# Editing a nanobody against a bacterial NTF2 family protein

The target was a bacterial protein of the nuclear transport factor 2 (NTF2) family, or possibly one domain of it: MADHDATQLIDAYCAAWSEPDPGRRREILGGVWADGGTYTDPNVHAVGLDDLLAHIGSVVARRPGARVVRTSRVDVHHGLARFAWQVVQADGTALPEGLDLAEFTGDGRIRRIVGFFGPLAKA

The starting design was a nanobody: EVQLVESGGGLVQPGGSLTLSCAASGFTFSKYIMAWYRQAPGKKRELVAFIKGNGGTYYMDSVKGRFTISRDNAKNSVYLQMNSLRAEDTAVYYCAAIKEPFGDISWGQGTLVTVSS

Folding the sequences together gives this model.
Amino acid sequence: MADHDATQLIDAYCAAWSEPDPGRRREILGGVWADGGTYTDPNVHAVGLDDLLAHIGSVVARRPGARVVRTSRVDVHHGLARFAWQVVQADGTALPEGLDLAEFTGDGRIRRIVGFFGPLAKA
Amino acid sequence: EVQLVESGGGLVQPGGSLTLSCAASGFTFSKYIMAWYRQAPGKKRELVAFIKGNGGTYYMDSVKGRFTISRDNAKNSVYLQMNSLRAEDTAVYYCAAIKEPFGDISWGQGTLVTVSS
């Protein structure tokens, strides 16, 4: 998968987290999410598009007007990617950075997201 | 309802030390990222440090090695140990509680730190 294609998928994924309208959110995420794809972070494990959309919906309702911004390049190899992101609140305040791993299908959909909070700490 | 009360600010000479404290109530403390932000006069509020419920930490580059964030989940408290203070560390420091990076942020009222001769 070319870096440009992976970046478009990840930006659509972030746009879904930024979209307040449930119907538009389903269109955005459903266009890039693989059947049965999974999302896992320290607090939540979601399986499939509907489960993930329910989770995103609850989060978006708690932070009206906030956006999820990709804060790094998308590093890609062998259908795997890593990238960083931040929530920017409606008043411009940035929350702590997150780091994600993404896995893609051969036909260019997101099969798996694994998220971590914060940059790596040095040993 | 989240409540955060900062203390420990004051006047200190360059090279000195202060410990900031934040007492938290109204939420399950161990599940939240706790953070310190600061705002100097005429500047935007910036993230200084955060600590996750499991103890993982982050520091902005300009304070790394000088500041230490810690938490005591039994006392619902978060601390910022500030060593080797510089004039540019002068700011109002705010405690913040963040349930998750996608969630809302709750603020304390702030405590003033002045680093001056």

Every structure and binding outcome described here was predicted by computation, and none was measured. Residues are numbered sequentially along each chain, without an antibody numbering scheme.

The nanobody sat with CDR3 against a hydrophobic pocket, where its F102 met the target's W17, V59, V68, W85 and V87. Next door, binder P101 rested on target W85 and F117, and binder E100 formed a salt bridge with target R62. CDR1 and CDR2 covered the target's P96 and its stretch from F117 to P119, while framework residues Y37, L47 and W107 lay along the target loop from T93 to P96. Each round edited the best design so far, called the reference, and was judged against it.

## Round 1: D104I

In CDR3, D104 only grazed the target's R62 and Q89. With isoleucine there, the design ranked lower and was dropped. It could not be placed reliably on the target, so the cause was unclear, though losing a negative charge near R62 may have mattered.

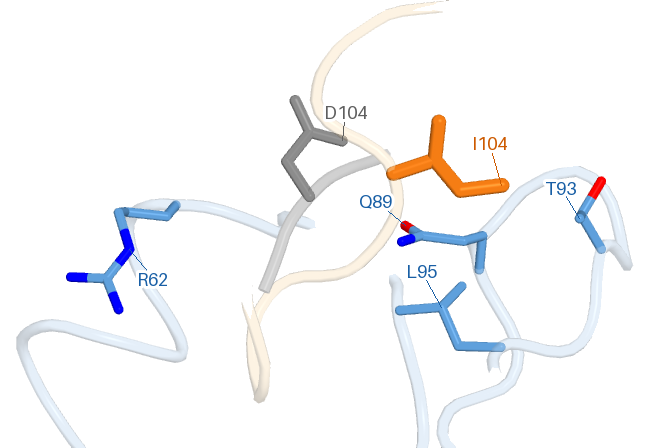
D104I laid onto the earlier design's pose, with the old side chain gray, the new one orange and target R62, Q89, T93 and L95 blue. The close-ups each come from a single predicted structure, whose polar contacts are dashed; the description keeps to bonds found in a majority of the models.

## Round 2: F102V

The binder's F102 filled the pocket around target W17 and W85, its backbone hydrogen-bonded to target R63. Predicted affinity fell with valine, and the reference stood. No dependable pose emerged, but a short, branched side chain probably could not reach as far as the ring.

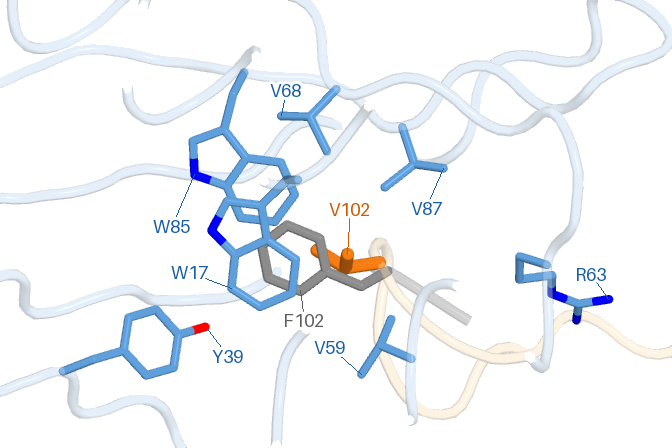
F102V among target W17, V59, W85 and V87.

## Round 3: F50K+F102L

Two binder rings were replaced: F50 in CDR2, which covered target P96, G118 and P119, and F102 in the pocket. The variant was expected to be a far weaker binder and was discarded. Its placement was uncertain. A charge on the proline surface, a less well filled pocket, or both could have been responsible.

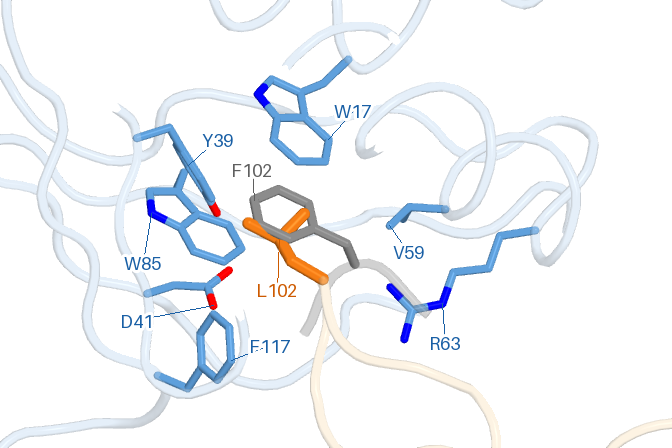
F102L with target W17, V59, W85 and F117.

## Round 4: F50Y+K99N

Binder F50, over the target's prolines, gained a hydroxyl, while K99 in CDR3, which skimmed target N43, became asparagine. The pair ranked about level with the reference and was not kept. Y50 still met P96 and P119, and N99 lightly brushed target R62. Binder E100 lost its salt bridge and P101 its contact with target W85, at no evident net cost.

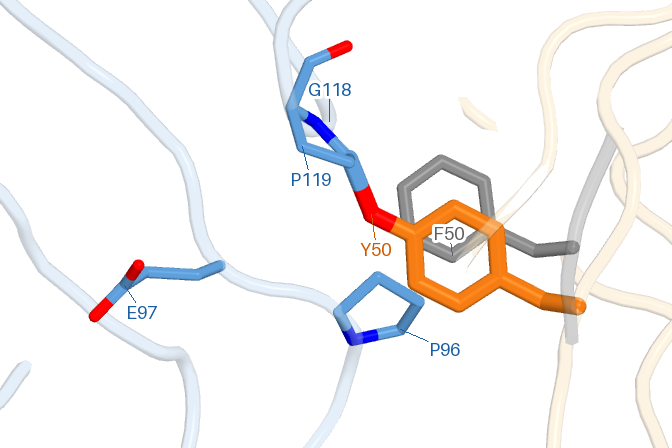
F50Y beside target P96, E97, G118 and P119.

## Round 5: F50L

Leucine replaced the same CDR2 ring over target P96, G118 and P119. The predicted effect was neutral, so F50 stayed. L50 retained both proline contacts, suggesting that this surface needed hydrophobic cover but not necessarily an aromatic ring.

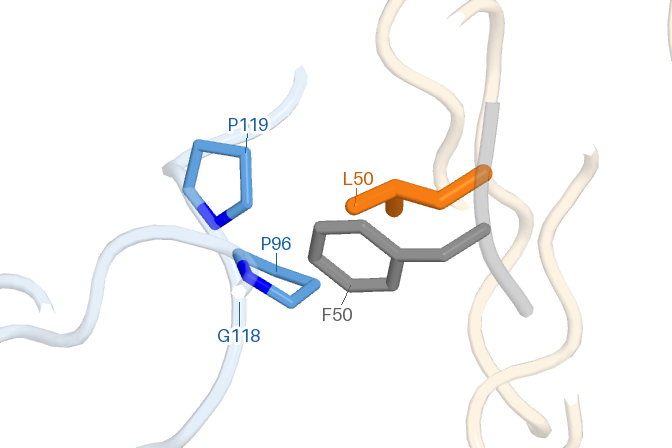
F50L against target P96, G118 and P119.

## Round 6: P101Q

Binder P101 lay against the target's W85 and F117. With glutamine, predicted affinity was essentially unchanged, and the reference held. Q101 hydrogen-bonded to the target's Y39 and D100 and touched its D41, W85 and G115. Those new bonds may only have repaid the cost of stripping water from a polar side chain.

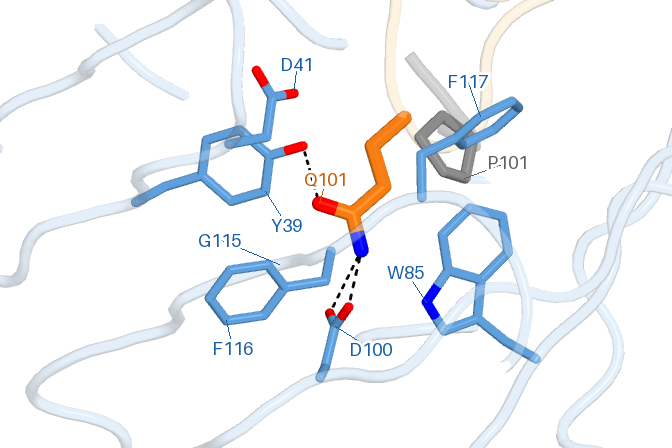
P101Q, with the old binder laid onto the new pose, near target Y39, D41, W85 and D100.

## Round 7: G103A

G103 in CDR3 made only glancing contact with target R63, Q89 and L95. Alanine was neither superior nor inferior by the score and was not adopted. It remained at the fringe of the target's V59, R62 and R63, apparently with room for a methyl group but little to gain from it.

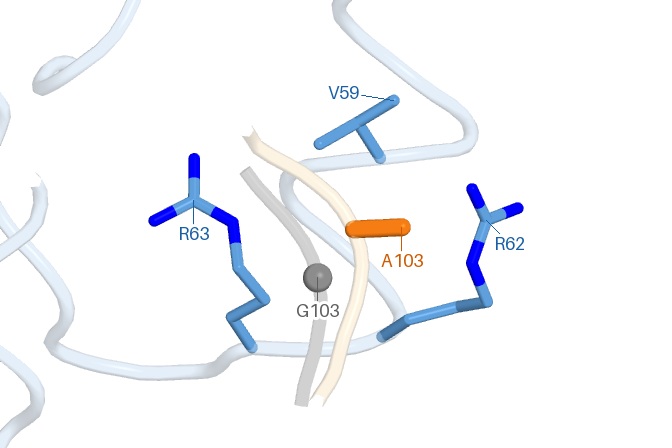
G103A near target V59, R62 and R63.

## Round 8: I98F+F102I+D104N

These CDR3 edits changed I98, which leaned on target P96, F102 in the pocket, and D104 at the edge of target R62 and Q89. The combination ranked lower and was set aside. Without a trustworthy pose I could not apportion the loss, although removing the F102 ring had already been unfavorable alone.

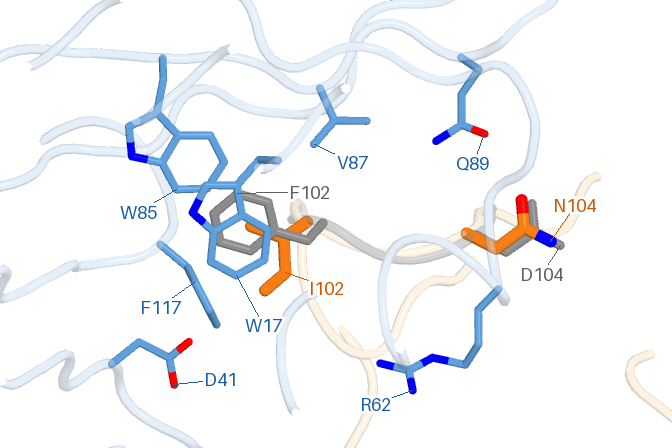
F102I and D104N with target W17, R62, W85 and Q89.

## Round 9: K52M

K52 in CDR2 lay against target F117 and hydrogen-bonded to its backbone. Predicted affinity rose sharply with methionine, and this design became the reference. M52 kept the F117 contact without the hydrogen bond, and binder P101 gained a contact with target P96. Methionine plausibly offered similar reach without the cost of partly burying a charge.

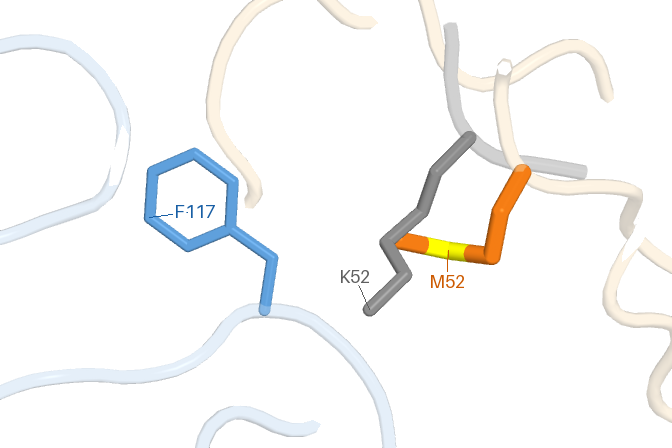
K52M against target F117.

## Round 10: F102T

In the new reference, binder F102 touched target W17, D41, V59, W85 and F117. Threonine had a strongly negative predicted effect and was rejected. T102 kept the backbone bond to target R63, but of those pocket contacts only W17 and W85 remained. The backbone bond apparently could not compensate for an underfilled pocket.

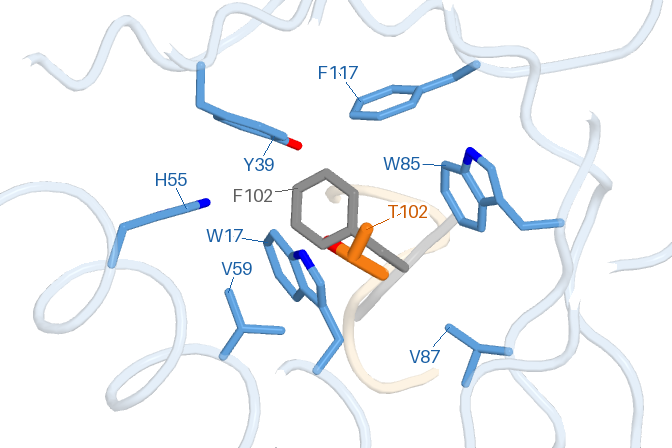
F102T among target W17, V59, W85 and F117.

## Round 11: Y58V+D104G+I105T

Binder Y58 in CDR2 rested on target P119, D104 now formed a salt bridge with target R62, and I105 touched target L95. The triple variant was far inferior by the score, leaving the reference in place. V58 still reached P119, but G104 and T105 scarcely met the target. Losing the salt bridge and the hydrophobic contact was a likely cause, though no edit was isolated.

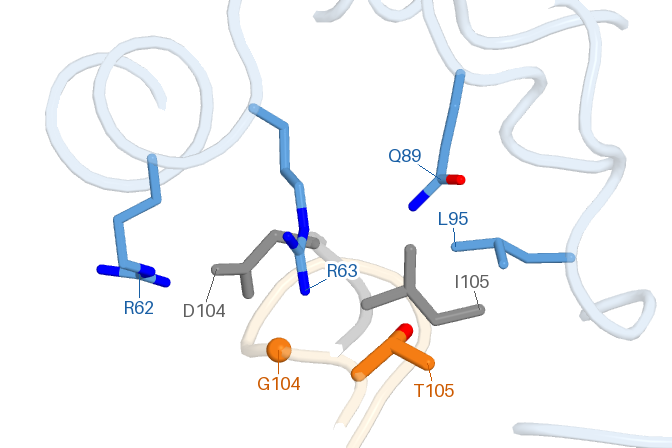
D104G and I105T near target R62, R63, Q89 and L95.

## Round 12: F50L+P101T+F102E

The binder's F50 covered target P96 and P119, its P101 met target W85, P96 and F117, and its F102 occupied the pocket. This variant was expected to be a weaker binder and was not retained. L50 and T101 preserved their predecessors' contacts. E102 hydrogen-bonded to target Y39 and H55 but sat close to the like charge of target D41, and binder D104 lost its salt bridge. I suspected the buried carboxylate most.

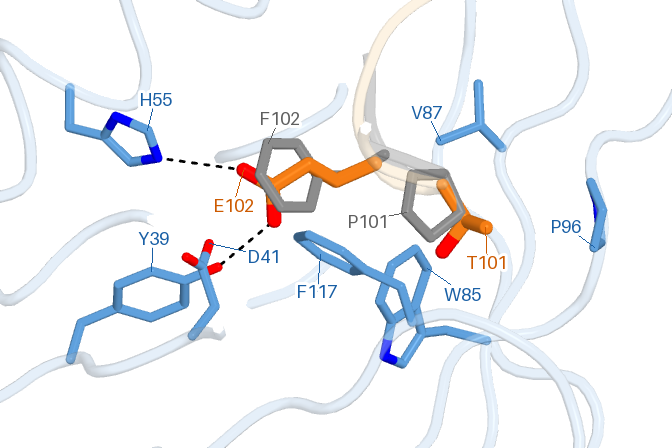
F102E and P101T with target Y39, D41, H55, W85 and F117.

## Round 13: I98F+P101Y

Aromatic rings replaced binder I98, on target L95 and P96, and P101, on target W85, P96 and F117. The design ranked far lower and went no further. Y101 added a hydrogen bond to the backbone of target E97, but F98 lost L95, and binder G103 lost a backbone bond to target Q89. The combined bulk may have disturbed the seating of CDR3.

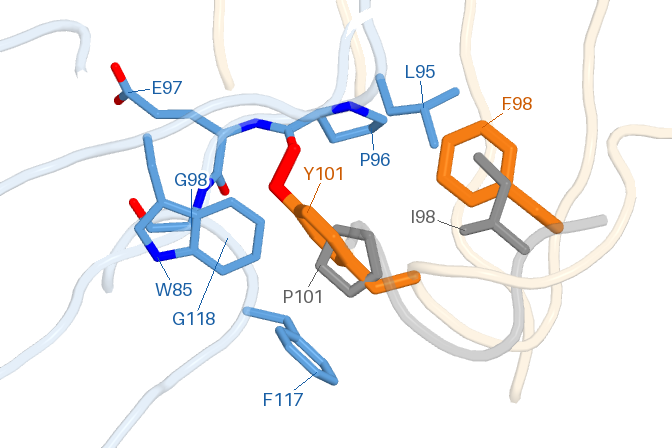
P101Y and I98F beside target W85, L95, P96, E97 and F117.

## Round 14: T57A+I98L

T57 in CDR2 had no persistent contact with the target, whereas binder I98 sat on target L95 and P96. The predicted effect was positive, and both edits entered the reference. A57 stayed off the interface and L98 touched the same two residues. Leucine's different branching may have fitted better, but the contacts did not explain the gain or show which edit supplied it.

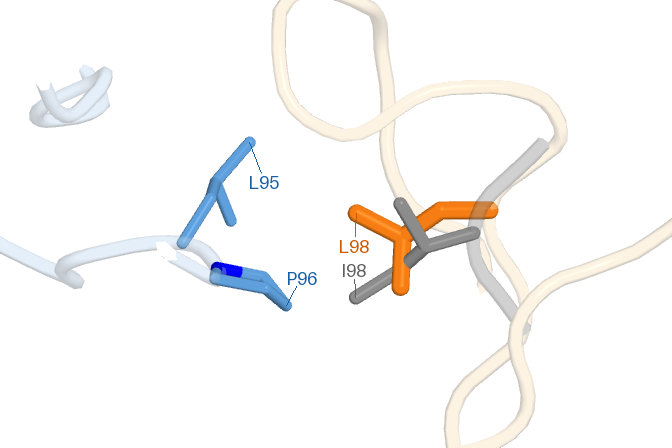
I98L against target L95 and P96.

## Round 15: N54D+Y58D+E100D

Binder N54 had no lasting target contact. Y58 touched target P119 and A121 and hydrogen-bonded to the P119 backbone, while E100 paired with target R62 and touched target F117. The variant with three aspartates was superior by the score and became the reference.

The binder's D54 just reached A121, its D58 lay near the like-charged target E97, and its D100 kept F117 but not the salt bridge. Elsewhere, binder I33 gained target P96 and M52 gained target G118, while other contacts were lost. These changes offered no clear explanation for the improvement.

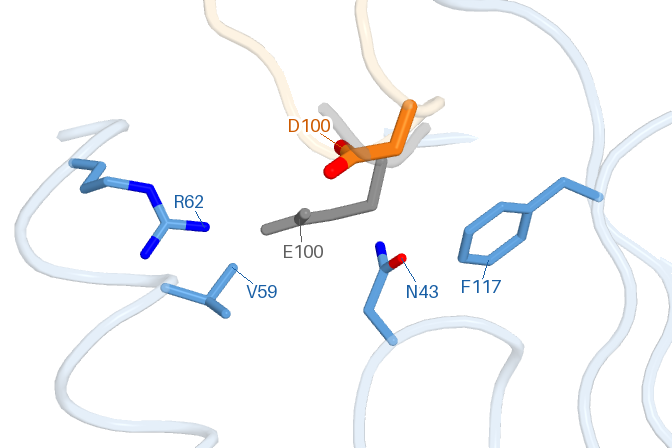
Binder edit E100D near target N43, V59, R62 and F117.

## Round 16: P101W+F102V+G103M

At the CDR3 tip, P101 touched target W85 and F117, F102 met those two plus W17 and V59, and G103 grazed target L95. Predicted affinity fell steeply, and the reference was kept. W101 lay on target P96, F117 and G118, V102 on V59 and V87, and M103 on V59 and R62. None of the three engaged W17 or W85, suggesting that neighboring bulk could not substitute for filling the pocket.

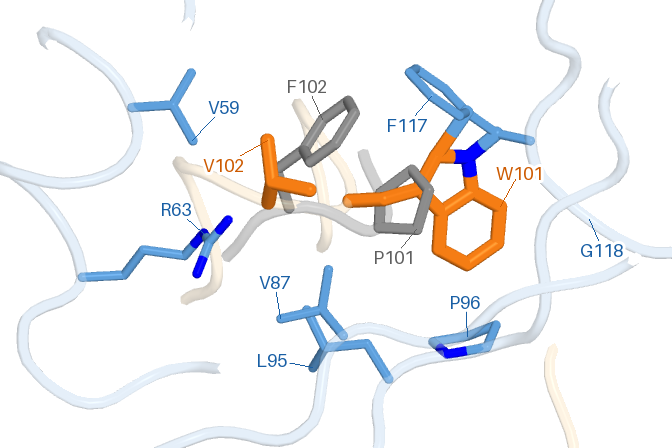
F102V and P101W with target V59, V87, P96 and F117.

## Round 17: M52L+D58N

In CDR2, M52 lay across target F117 and G118, and D58 sat near target E97. The edited design ranked lower and was dropped. L52 held F117 but not G118, while N58 removed the charge and touched target P119. Methionine's longer, flexible chain may have suited the site better, though either edit could have caused the loss.

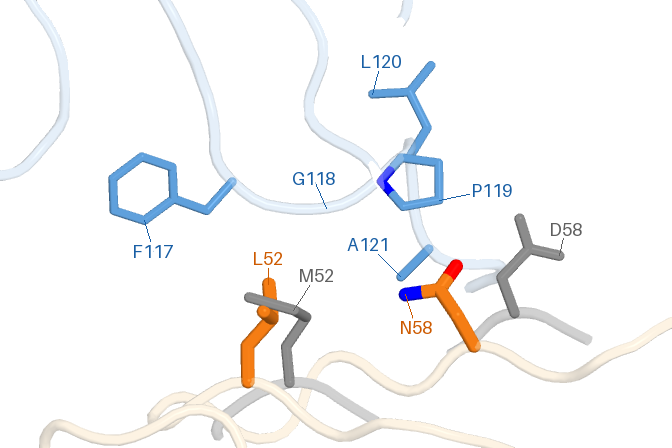
M52L and D58N along target F117, G118, P119, L120 and A121.

## Round 18: D54N

This edit restored the original asparagine at binder position 54, where aspartate just brushed target A121. Predicted affinity held about steady, so D54 remained. N54 was equally peripheral, and binder D100 gained a hydrogen bond to target N43. The gain in round 15 therefore probably came from Y58D, E100D or both.

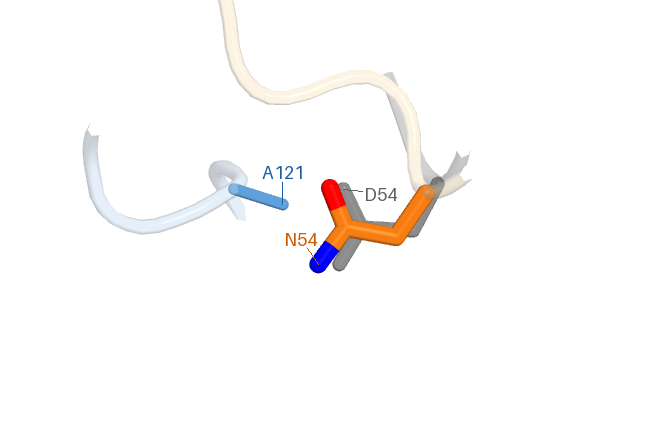
D54N beside target A121.

## Round 19: I33V+F102E

I33 in CDR1 touched target P96, and binder F102 sat among target W17, V59, W85 and F117. The pair of edits was expected to give a much weaker binder and was rejected. No reliable pose was found. A carboxylate in a largely hydrophobic pocket near target D41 seemed the likelier problem, but I33V was never tested alone.

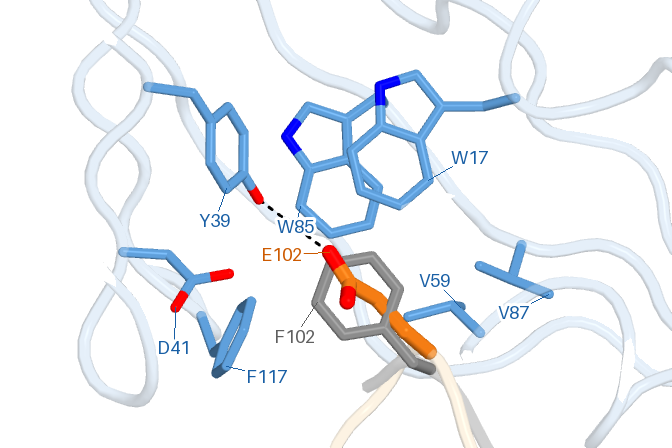
F102E among target W17, Y39, D41, W85 and F117.

## The final design and what the target favors

The best design was the reference from round 15, carrying K52M+N54D+T57A+Y58D+I98L+E100D. It ranked far higher than the start, and its interface was predicted with confidence.

Its sequence was: EVQLVESGGGLVQPGGSLTLSCAASGFTFSKYIMAWYRQAPGKKRELVAFIMGDGGADYMDSVKGRFTISRDNAKNSVYLQMNSLRAEDTAVYYCAALKDPFGDISWGQGTLVTVSS

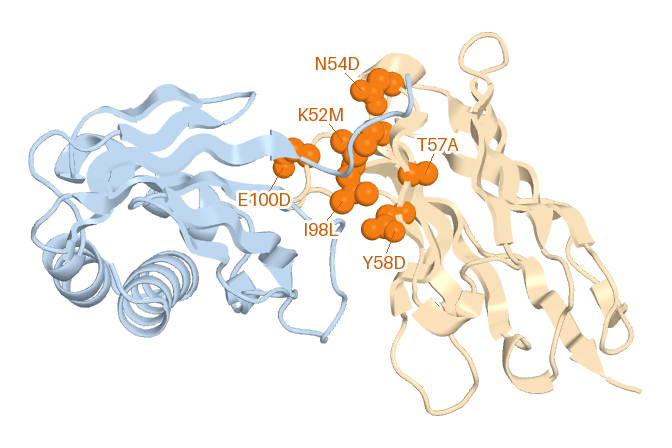
The whole final complex, with the target pale blue, the binder pale orange and side chains that differ from the start as orange spheres.

The predictions favored phenylalanine at binder position 102, filling the pocket formed by target W17, V59, W85 and F117. Every design that replaced it ranked lower, although no other aromatic was tried. They also favored methionine over lysine at binder position 52, against target F117 and G118, the one large gain traceable to a single edit.

Around those anchors, the favored design covered the target's L95, P96 and P119 with hydrophobic side chains from binder I33, F50 and L98, and position 50 also tolerated leucine or tyrosine. Proline or glutamine served at position 101. Binder D104 paired with target R62, and framework Y37 and W107 held the target loop at T93 and A94. Aspartates at binder positions 58 and 100 were favored in combination, for no clear structural reason.

The predictions argued against smaller or charged residues at binder position 102, against giving up the aspartate at 104, and against large rings at 98 and 101 together. Extra hydrogen bonds were a poor guide to predicted affinity, which seemed to depend more on well-fitted nonpolar side chains in the pocket and around target F117.